# Nanobody variants against a ketosteroid isomerase-like enzyme

The target is a ketosteroid isomerase-like enzyme.

Target sequence: MLKSRHFLFSIIAITGLTAGTCSGIARAQLPEPGVSSAAPNPLTDSTANPGKMLLFQLEARFAKDVEERGGAGFASWFAADGVALGNGKAPLIGKVAIAKSATWSPKDYQLTWTPTDGAMGPSGDMGYTWGHFEGRSRDANGNPVLTSGRYITTWRKEPDGSWKVVLDAGANDAPAVGDCCKLPGS

Starting nanobody, numbered sequentially along the chain: QVQLQESGGGLVQPGSSLRLSCAASGFTFSHFDMHWVRQAPGKGPEWVSSIDHDGDETNYATSVKGRFSISRDNPSKTLYLQMNSLRPEDSAVYYCAAVLAFAFHDNHPIIHYRGQGTQVTVSS

Predicted complex (target, then binder):
């Protein structure tokens, strides 16, 4: 049986304003990279929702692995029975299937994301995070390409106490510049 | 240096067959889904066929289904398109294109590499 694995191919997004930064006069102080011991850090503040903060810490480690190892990093965070969904693609069921398909190198494609919110379920052993992602690559002519959208990741605490991804999905914001059936730069 | 080089095009009569090849070098071929895209004069590009990175899933445009067959050989880094029962409307420049196999969260495919194309002309 042919899978619905498609070729929802078409779209390379280039956005000119996705990287807003500080003004040029005052130094940018927007995340504090230094010591978190004296001042509240939103990622480590114990007065916030502790379940959400745990999930955000997991997201940060997951994203760092993906930044360093690309698809191998991505697949390594999935539970054995994990599922990854893609628009216009057959679902990838199981870590083995996900690892077989998550083949990108961070040199070819940079996937990054930032959680916006999330929640731990009442049992304390399952929760979700969602937020924004960016994908950065180059087209066939070498021009930079930016894609972006939203994602959701569902987390489960395994019997050994580790946390794994059990469901991942994304939704792109807008059609990319130059779909797969157009020549690059059209 | 990355290259995708198509070959096997030509001038043929309706009902003929051609086999296109696309030789890849300079990148990890088995990490990419491969596509054939064609462009006729005065028209936009048209997707023709795809095959996933390990060769186990193929797809075809309805206009070519049953007549064309895509295949790949990862050890030799080569993509193929067998075109049977050619029609005048199949006349186009045929390009092979490499698309990242899967980029989770991100569902928009990105053509990373493409070839220079090979001309197929079907005329009576």
């Amino acid at each position: 049986m042919l899978k619905s694995r498609h070729f929802l191919f078409s779209i390379i997004a280039i956005t000119g304003l996705t990287a807003g930064t500080c003004s040029g006069i005052a130094r940018a102080q927007l995340p504090e990279p230094g010591v978190s011991s004296a001042a509240p850090n939103p990622l480590t503040d114990s007065t916030a929702n502790p379940g959400k903060m745990l999930l955000f810490q997991l997201e940060a480690r997951f994203a760092k692995d993906v930044e360093e190892r690309g698809g191998a990093g991505f697949a390594s965070w999935f539970a054995a029975d994990g599922v990854a969904l893609g628009n216009g693609k057959a679902p990838l069921i199981g870590k083995v299937a996900i690892a077989k398909s998550a083949t990108w190198s961070p040199k070819d494609y940079q996937l990054t994301w930032t959680p916006t919110d999330g929640a731990m379920g009442p049992s304390g052993d399952m929760g979700y995070t969602w937020g924004h992602f960016e994908g950065r690559s180059r087209d066939a002519n070498g021009n930079p390409v930016l894609t972006s959208g939203r994602y959701i990741t569902t987390w489960r605490k395994e019997p050994d106490g580790s946390w794994k991804v059990v469901l991942d999905a994304g939704a792109n914001d807008a059609p990319a510049v130059g779909d797969c059936c157009k020549l690059p730069g059209s | 240096q990355v290259q995708l080089q198509e070959s096997g095009g030509g001038l043929v009569q309706p009902g003929s067959s051609l086999r296109l090849s696309c030789a890849a070098s300079g990148f990890t071929f088995s990490h990419f889904d491969m596509h054939w895209v064609r462009q006729a004069p005065g028209k936009g590009p048209e997707w023709v066929s795809s095959i996933d990175h390990d060769g186990d899933e193929t797809n075809y445009a309805t206009s070519v289904k049953g007549r064309f067959s895509i295949s790949r050989d990862n050890p030799s880094k080569t993509l193929y398109l067998q075109m049977n029962s050619l029609r005048p409307e199949d006349s186009a420049v045929y390009y092979c294109a490499a698309v990242l196999a899967f980029a989770f969260h991100d569902n928009h495919p990105i053509i990373h590499y493409r070839g220079q194309g090979t001309q197929v002309t079907v005329s009576s």

All structures and outcomes described here are computed predictions, not measurements, and real binding may differ.

## 1. E57W, T58I, D106W, H108W

For E57W, T58I, D106W and H108W together, the predicted consequence is that binding worsens. In the starting binder, Asp106 hydrogen-bonds to target Tyr109, Thr147 and Asn172, and His108 rests against target Asn172, Pro175 and Ala176. Binder positions 57 and 58 make no stable contact. The variant cannot be placed reliably, possibly because two bulky tryptophans disrupt this polar network.

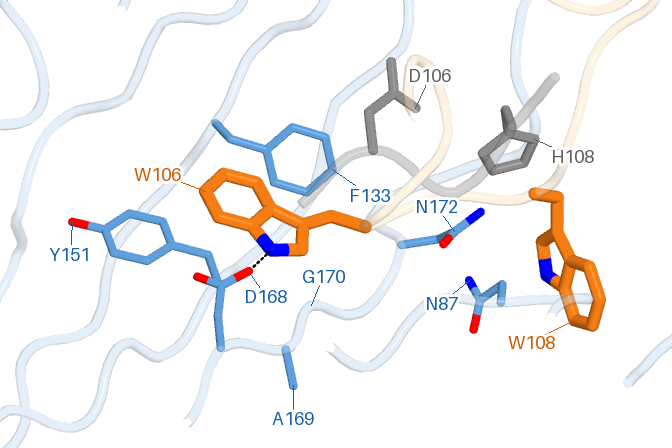
D106W and H108W near target Phe133, Tyr151 and Asn172, with old side chains gray, new ones orange and target residues blue. These views use one predicted model apiece and draw its polar contacts as dashes; the discussion ignores those that don't recur across predictions.

## 2. S50P, D54Y, F102D, P109Y

The S50P, D54Y, F102D, P109Y variant is predicted to bind about as well as the starting design, which is retained. Binder Tyr54 replaces a salt bridge to target Lys100 with packing. Binder Asp102 trades contacts with target Gly86, Lys89 and Leu92 for a hydrogen bond to target Tyr109. The other two mutations add little direct contact. The pose shifts, and gains may offset losses.

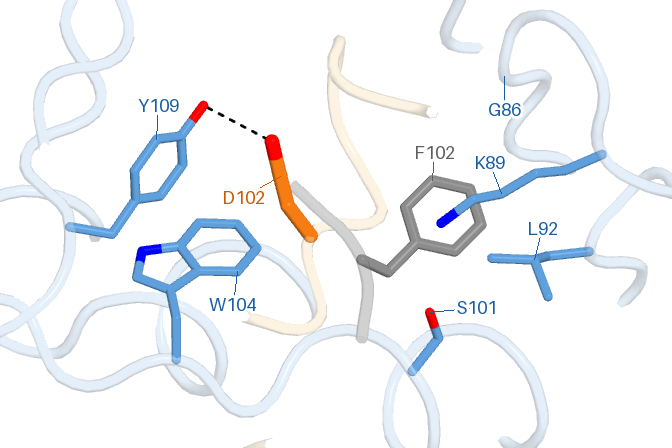
F102D with target Gly86, Lys89, Leu92 and Tyr109.

## 3. L100Y, N107L, P109V

Predicted engagement of the target falls sharply with L100Y, N107L and P109V. Beforehand, binder Leu100 lies against target Tyr109, while binder Asn107 hydrogen-bonds to the backbone of target Asn87 and Gly170. Binder Pro109 has no lasting contact. A leucine side chain cannot form those bonds, but without a reliable pose the cause remains uncertain.

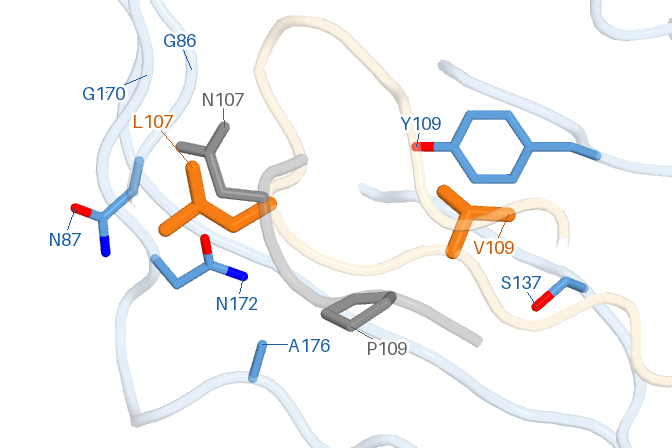
N107L and P109V with target Asn87, Gly170 and Asn172.

## 4. D33Q, F102E, H105E, I111W

With D33Q, F102E, H105E and I111W, modelled binding worsens greatly. Binder His105 originally sits among target Leu111, Trp113, Phe133 and Tyr151 and hydrogen-bonds to target Asp168. Glutamate would bring a negative charge into a largely hydrophobic pocket beside another acid. This is a plausible penalty, although the variant has no dependable pose and the other mutations may contribute.

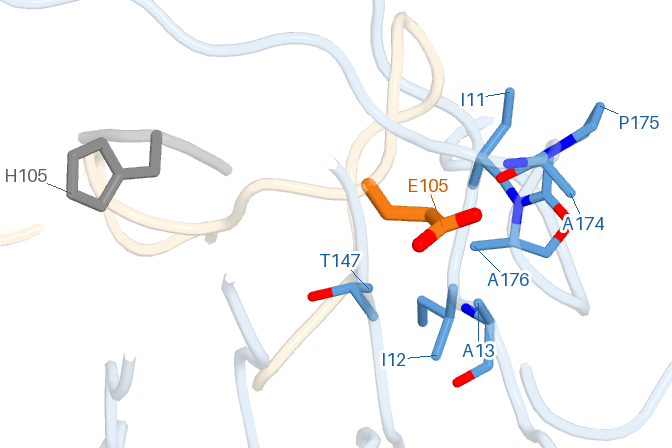
H105E, with the variant laid onto the earlier design's pose, near target Thr147, Ala174, Pro175 and Ala176.

## 5. H105W

The H105W variant is predicted to be a far stronger binder than the starting design. Binder Trp105 keeps the hydrogen bond to target Asp168 and the contacts with target Leu111 and Phe133. As the pose shifts, it leaves target Trp113 and Tyr151 and reaches Phe74, Ala169 and Gly170. The larger ring probably fills the pocket better while still offering a hydrogen-bond donor. H105W is carried forward.

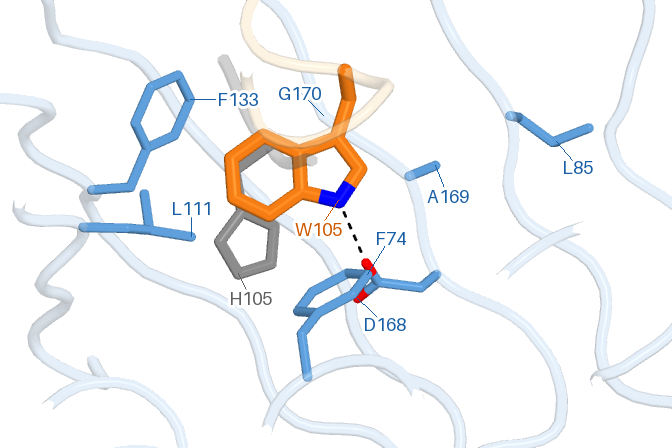
H105W with target Phe74, Leu111, Phe133 and Asp168.

## 6. A101R, F102G, N107S, H112R

Predicted engagement intensifies when A101R, F102G, N107S and H112R are added. Binder Arg101 hydrogen-bonds to target Ser101, which alanine only grazed, and binder Ser107 adds a side-chain bond to target Asn172. Binder Arg112 stays against target Arg138 but bonds to the backbone of Asp139 instead of Arg138. Binder Gly102 gives up most contact with target Tyr109. The new polar contacts may outweigh that loss, and all four mutations are carried forward.

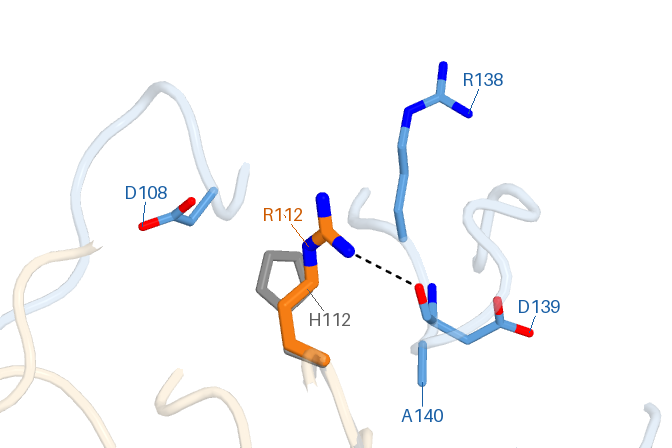
H112R with target Arg138, Asp139 and Ala140.

## 7. L100I, A103Y, R112A

The expected consequence of L100I, A103Y and R112A is much weaker binding than in the best design so far. Binder Ile100 loses contact with target Asp108, and binder Ala112 gives up the grip on target Arg138 and Asp139. Binder Tyr103 gains contacts with target Phe74, Phe133 and Asp168, but these already surround binder Trp105, so the added ring may crowd the pocket.

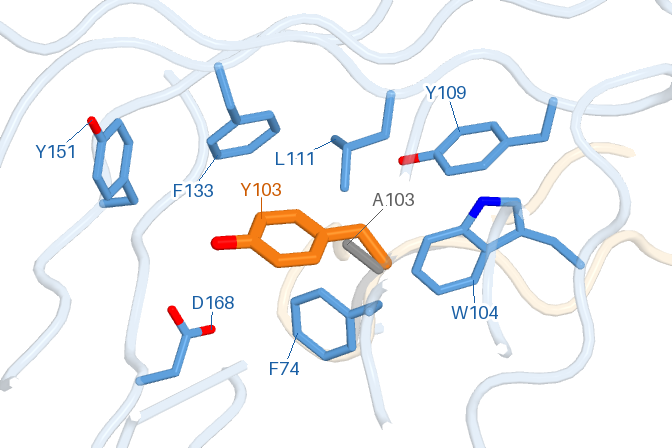
A103Y with target Phe74, Tyr109, Phe133 and Asp168.

## 8. F32Y, D56L, F104Y, R112G

The F32Y, D56L, F104Y, R112G variant is modelled as a far weaker binder than the best design so far. Binder Tyr32 and Tyr104 add hydrogen bonds to target Asp108 and the Ala90 backbone, respectively. However, D56L removes a salt bridge to target Lys100, and R112G removes the bond to target Asp139. Losing these two charged side chains probably costs more than the tyrosines supply.

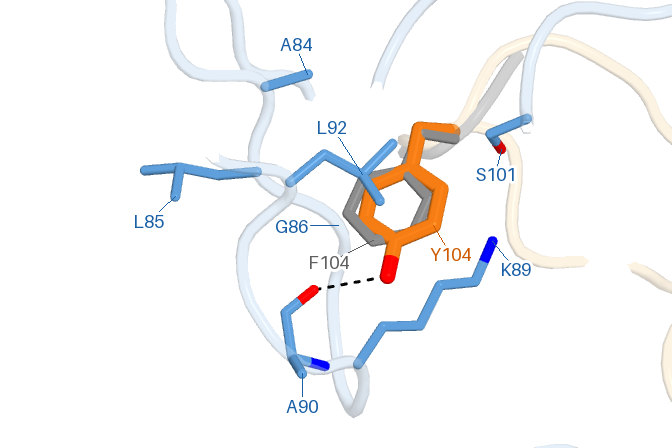
F104Y with target Leu85, Lys89, Ala90 and Leu92.

## 9. R101Q, D106E, P109D

Computed engagement wanes markedly with R101Q, D106E and P109D. Binder Gln101 loses the hydrogen bonds to target Ser101. Binder Glu106 still bonds to target Tyr109 and Thr147, but both it and binder Ser107 lose side-chain bonds to target Asn172, suggesting that the longer acid fits poorly. Binder position 109 remains peripheral.

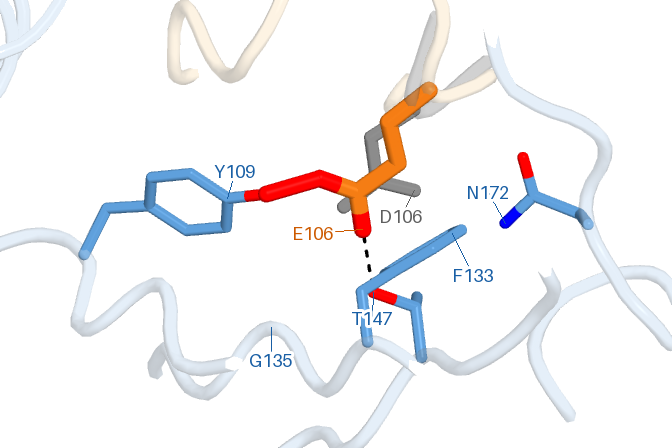
D106E with target Tyr109, Thr147 and Asn172.

## 10. H31N, R101T, G102F, F104P

For H31N, R101T, G102F and F104P, predicted binding worsens substantially. Binder Phe104 covers target Ala84, Leu85, Gly86, Lys89 and Leu92, and proline abandons most of this surface, a likely cost. Binder Asn31 also holds target Thr103 through fewer interactions. Binder Thr101 switches its bonds from target Ser101 to Thr103 and Trp104, and binder Phe102 regains target Tyr109, without rescuing the combination.

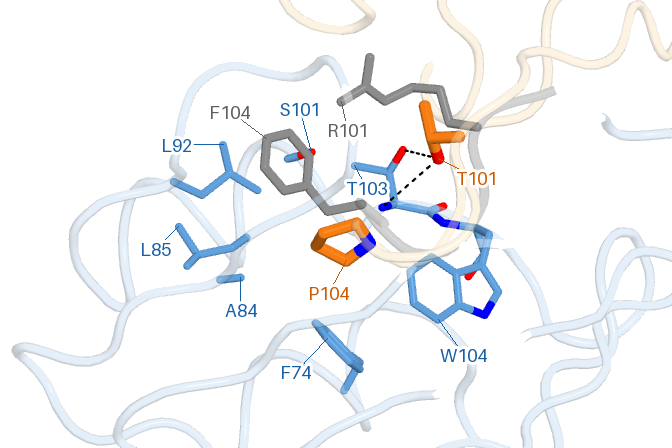
F104P and R101T with target Phe74, Ala84, Thr103 and Trp104.

## 11. L100Y, F104V, I111E

The L100Y, F104V, I111E variant is expected to bind far more weakly than the best design so far. Binder Val104 loses contact with target Gly86 and the backbone hydrogen bond to target Lys89, again suggesting that a small residue is unsuitable here. Binder Tyr100 exchanges target Asp108 for Ser137, while binder Glu111 preserves the main-chain bond to target Ala140 but loses target Pro184.

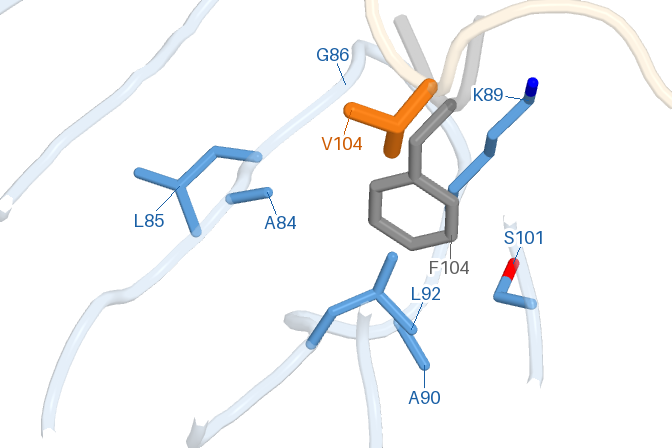
F104V with target Ala84, Gly86, Lys89 and Leu92.

## 12. H53E, L100P, F104W

Modelled engagement declines with H53E, L100P and F104W. Binder Glu53 loses the hydrogen bond to the target Lys100 backbone, and binder Pro100 withdraws from target Tyr109 and only brushes Asp108. Binder Trp104 keeps most of phenylalanine's contacts and bonds to the target Ala90 backbone, so the other two mutations are the likelier causes.

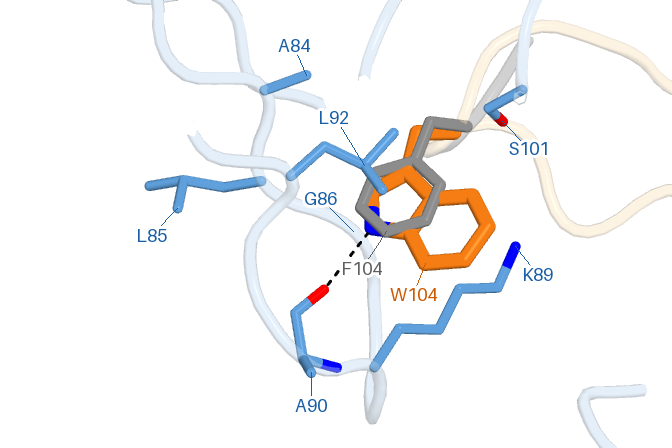
F104W with target Leu85, Lys89, Ala90 and Leu92.

## 13. S107N

With S107N alone, predicted binding holds about level. The restored asparagine loses serine's side-chain hydrogen bond to target Asn172 but keeps the one made by the binder backbone. The side-chain bond therefore appears dispensable, and the gain in trial 6 probably arises from the other mutations. Binder Ser107 is retained.

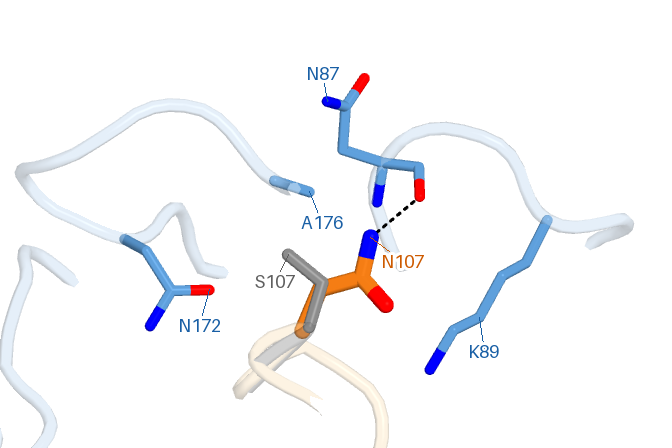
S107N with target Asn87, Lys89, Asn172 and Ala176.

## 14. Y113L

The Y113L variant is predicted to be a much weaker binder than the best design so far. Binder Tyr113 only skims target Asp108 and Ala140, so its own contacts do not explain the result. With leucine, however, binder Leu100 leaves target Tyr109 and binder Arg101 loses its bonds to target Ser101. The tyrosine may support the shape of the CDR3 loop.

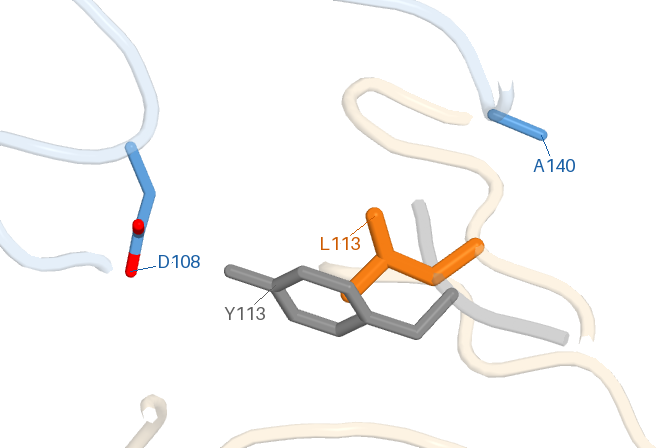
Y113L with target Asp108 and Ala140.

## 15. L100R, F104Y, W105Y

Predicted engagement strengthens with L100R, F104Y and W105Y, and all three are kept. Binder Arg100 stays against target Tyr109 and adds a hydrogen bond to target Ser137. Binder Tyr104 bonds to the target Ala90 backbone. Binder Tyr105 remains in the pocket, exchanging target Phe74 and Leu111 for Tyr151. The added hydrogen bonds may explain the gain, but no mutation is isolated, and F104Y also occurs in the unfavorable trial 8.

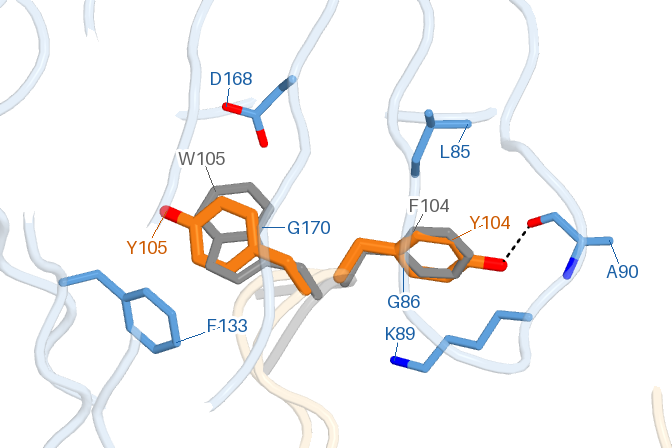
W105Y and F104Y with target Lys89, Ala90, Phe133 and Asp168.

## Overall best design and target preferences

The trial 15 variant is the best overall, with far better predicted binding than the start and a confidently modelled interface. It carries L100R, A101R, F102G, F104Y, H105Y, N107S and H112R.

Final sequence: QVQLQESGGGLVQPGSSLRLSCAASGFTFSHFDMHWVRQAPGKGPEWVSSIDHDGDETNYATSVKGRFSISRDNPSKTLYLQMNSLRPEDSAVYYCAAVRRGAYYDSHPIIRYRGQGTQVTVSS

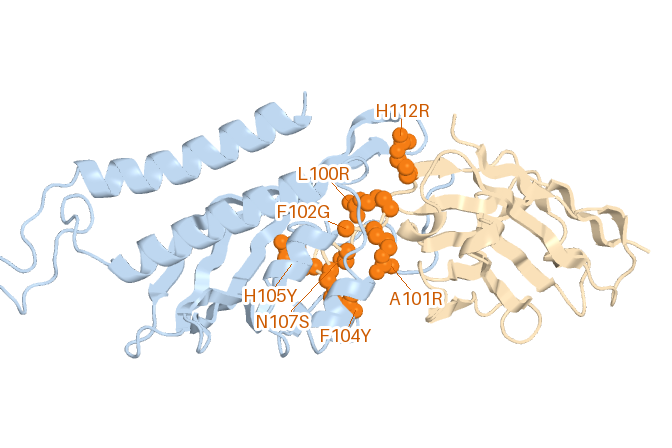
The whole final complex, with the target pale blue, the binder pale orange and side chains that differ from the start as orange spheres.

The predictions favor an interface carried by CDR3 and centered on two aromatic residues. Binder position 105 suits tryptophan or tyrosine in the pocket around target Phe133 and Asp168, with tryptophan's advantage over histidine shown in isolation. Binder position 104 suits phenylalanine or tyrosine against target Leu85, Gly86, Lys89 and Leu92.

Around this core, the favored designs keep binder Asp106 bonded to target Tyr109, Thr147 and Asn172. Binder arginines at 100, 101 and 112 reach target Ser137, Ser101 and the Asp139 backbone, respectively, and the CDR2 aspartates pair with target Lys100. Binder position 107 accepts serine or asparagine, while Tyr113 is best preserved despite its slight contact.

The predictions disfavor leucine at binder position 113. Less certainly, because these mutations occur only in combinations, they also disfavor an acid at 105, small residues at 104 or 112, larger residues at 106 and a bulky ring at 103.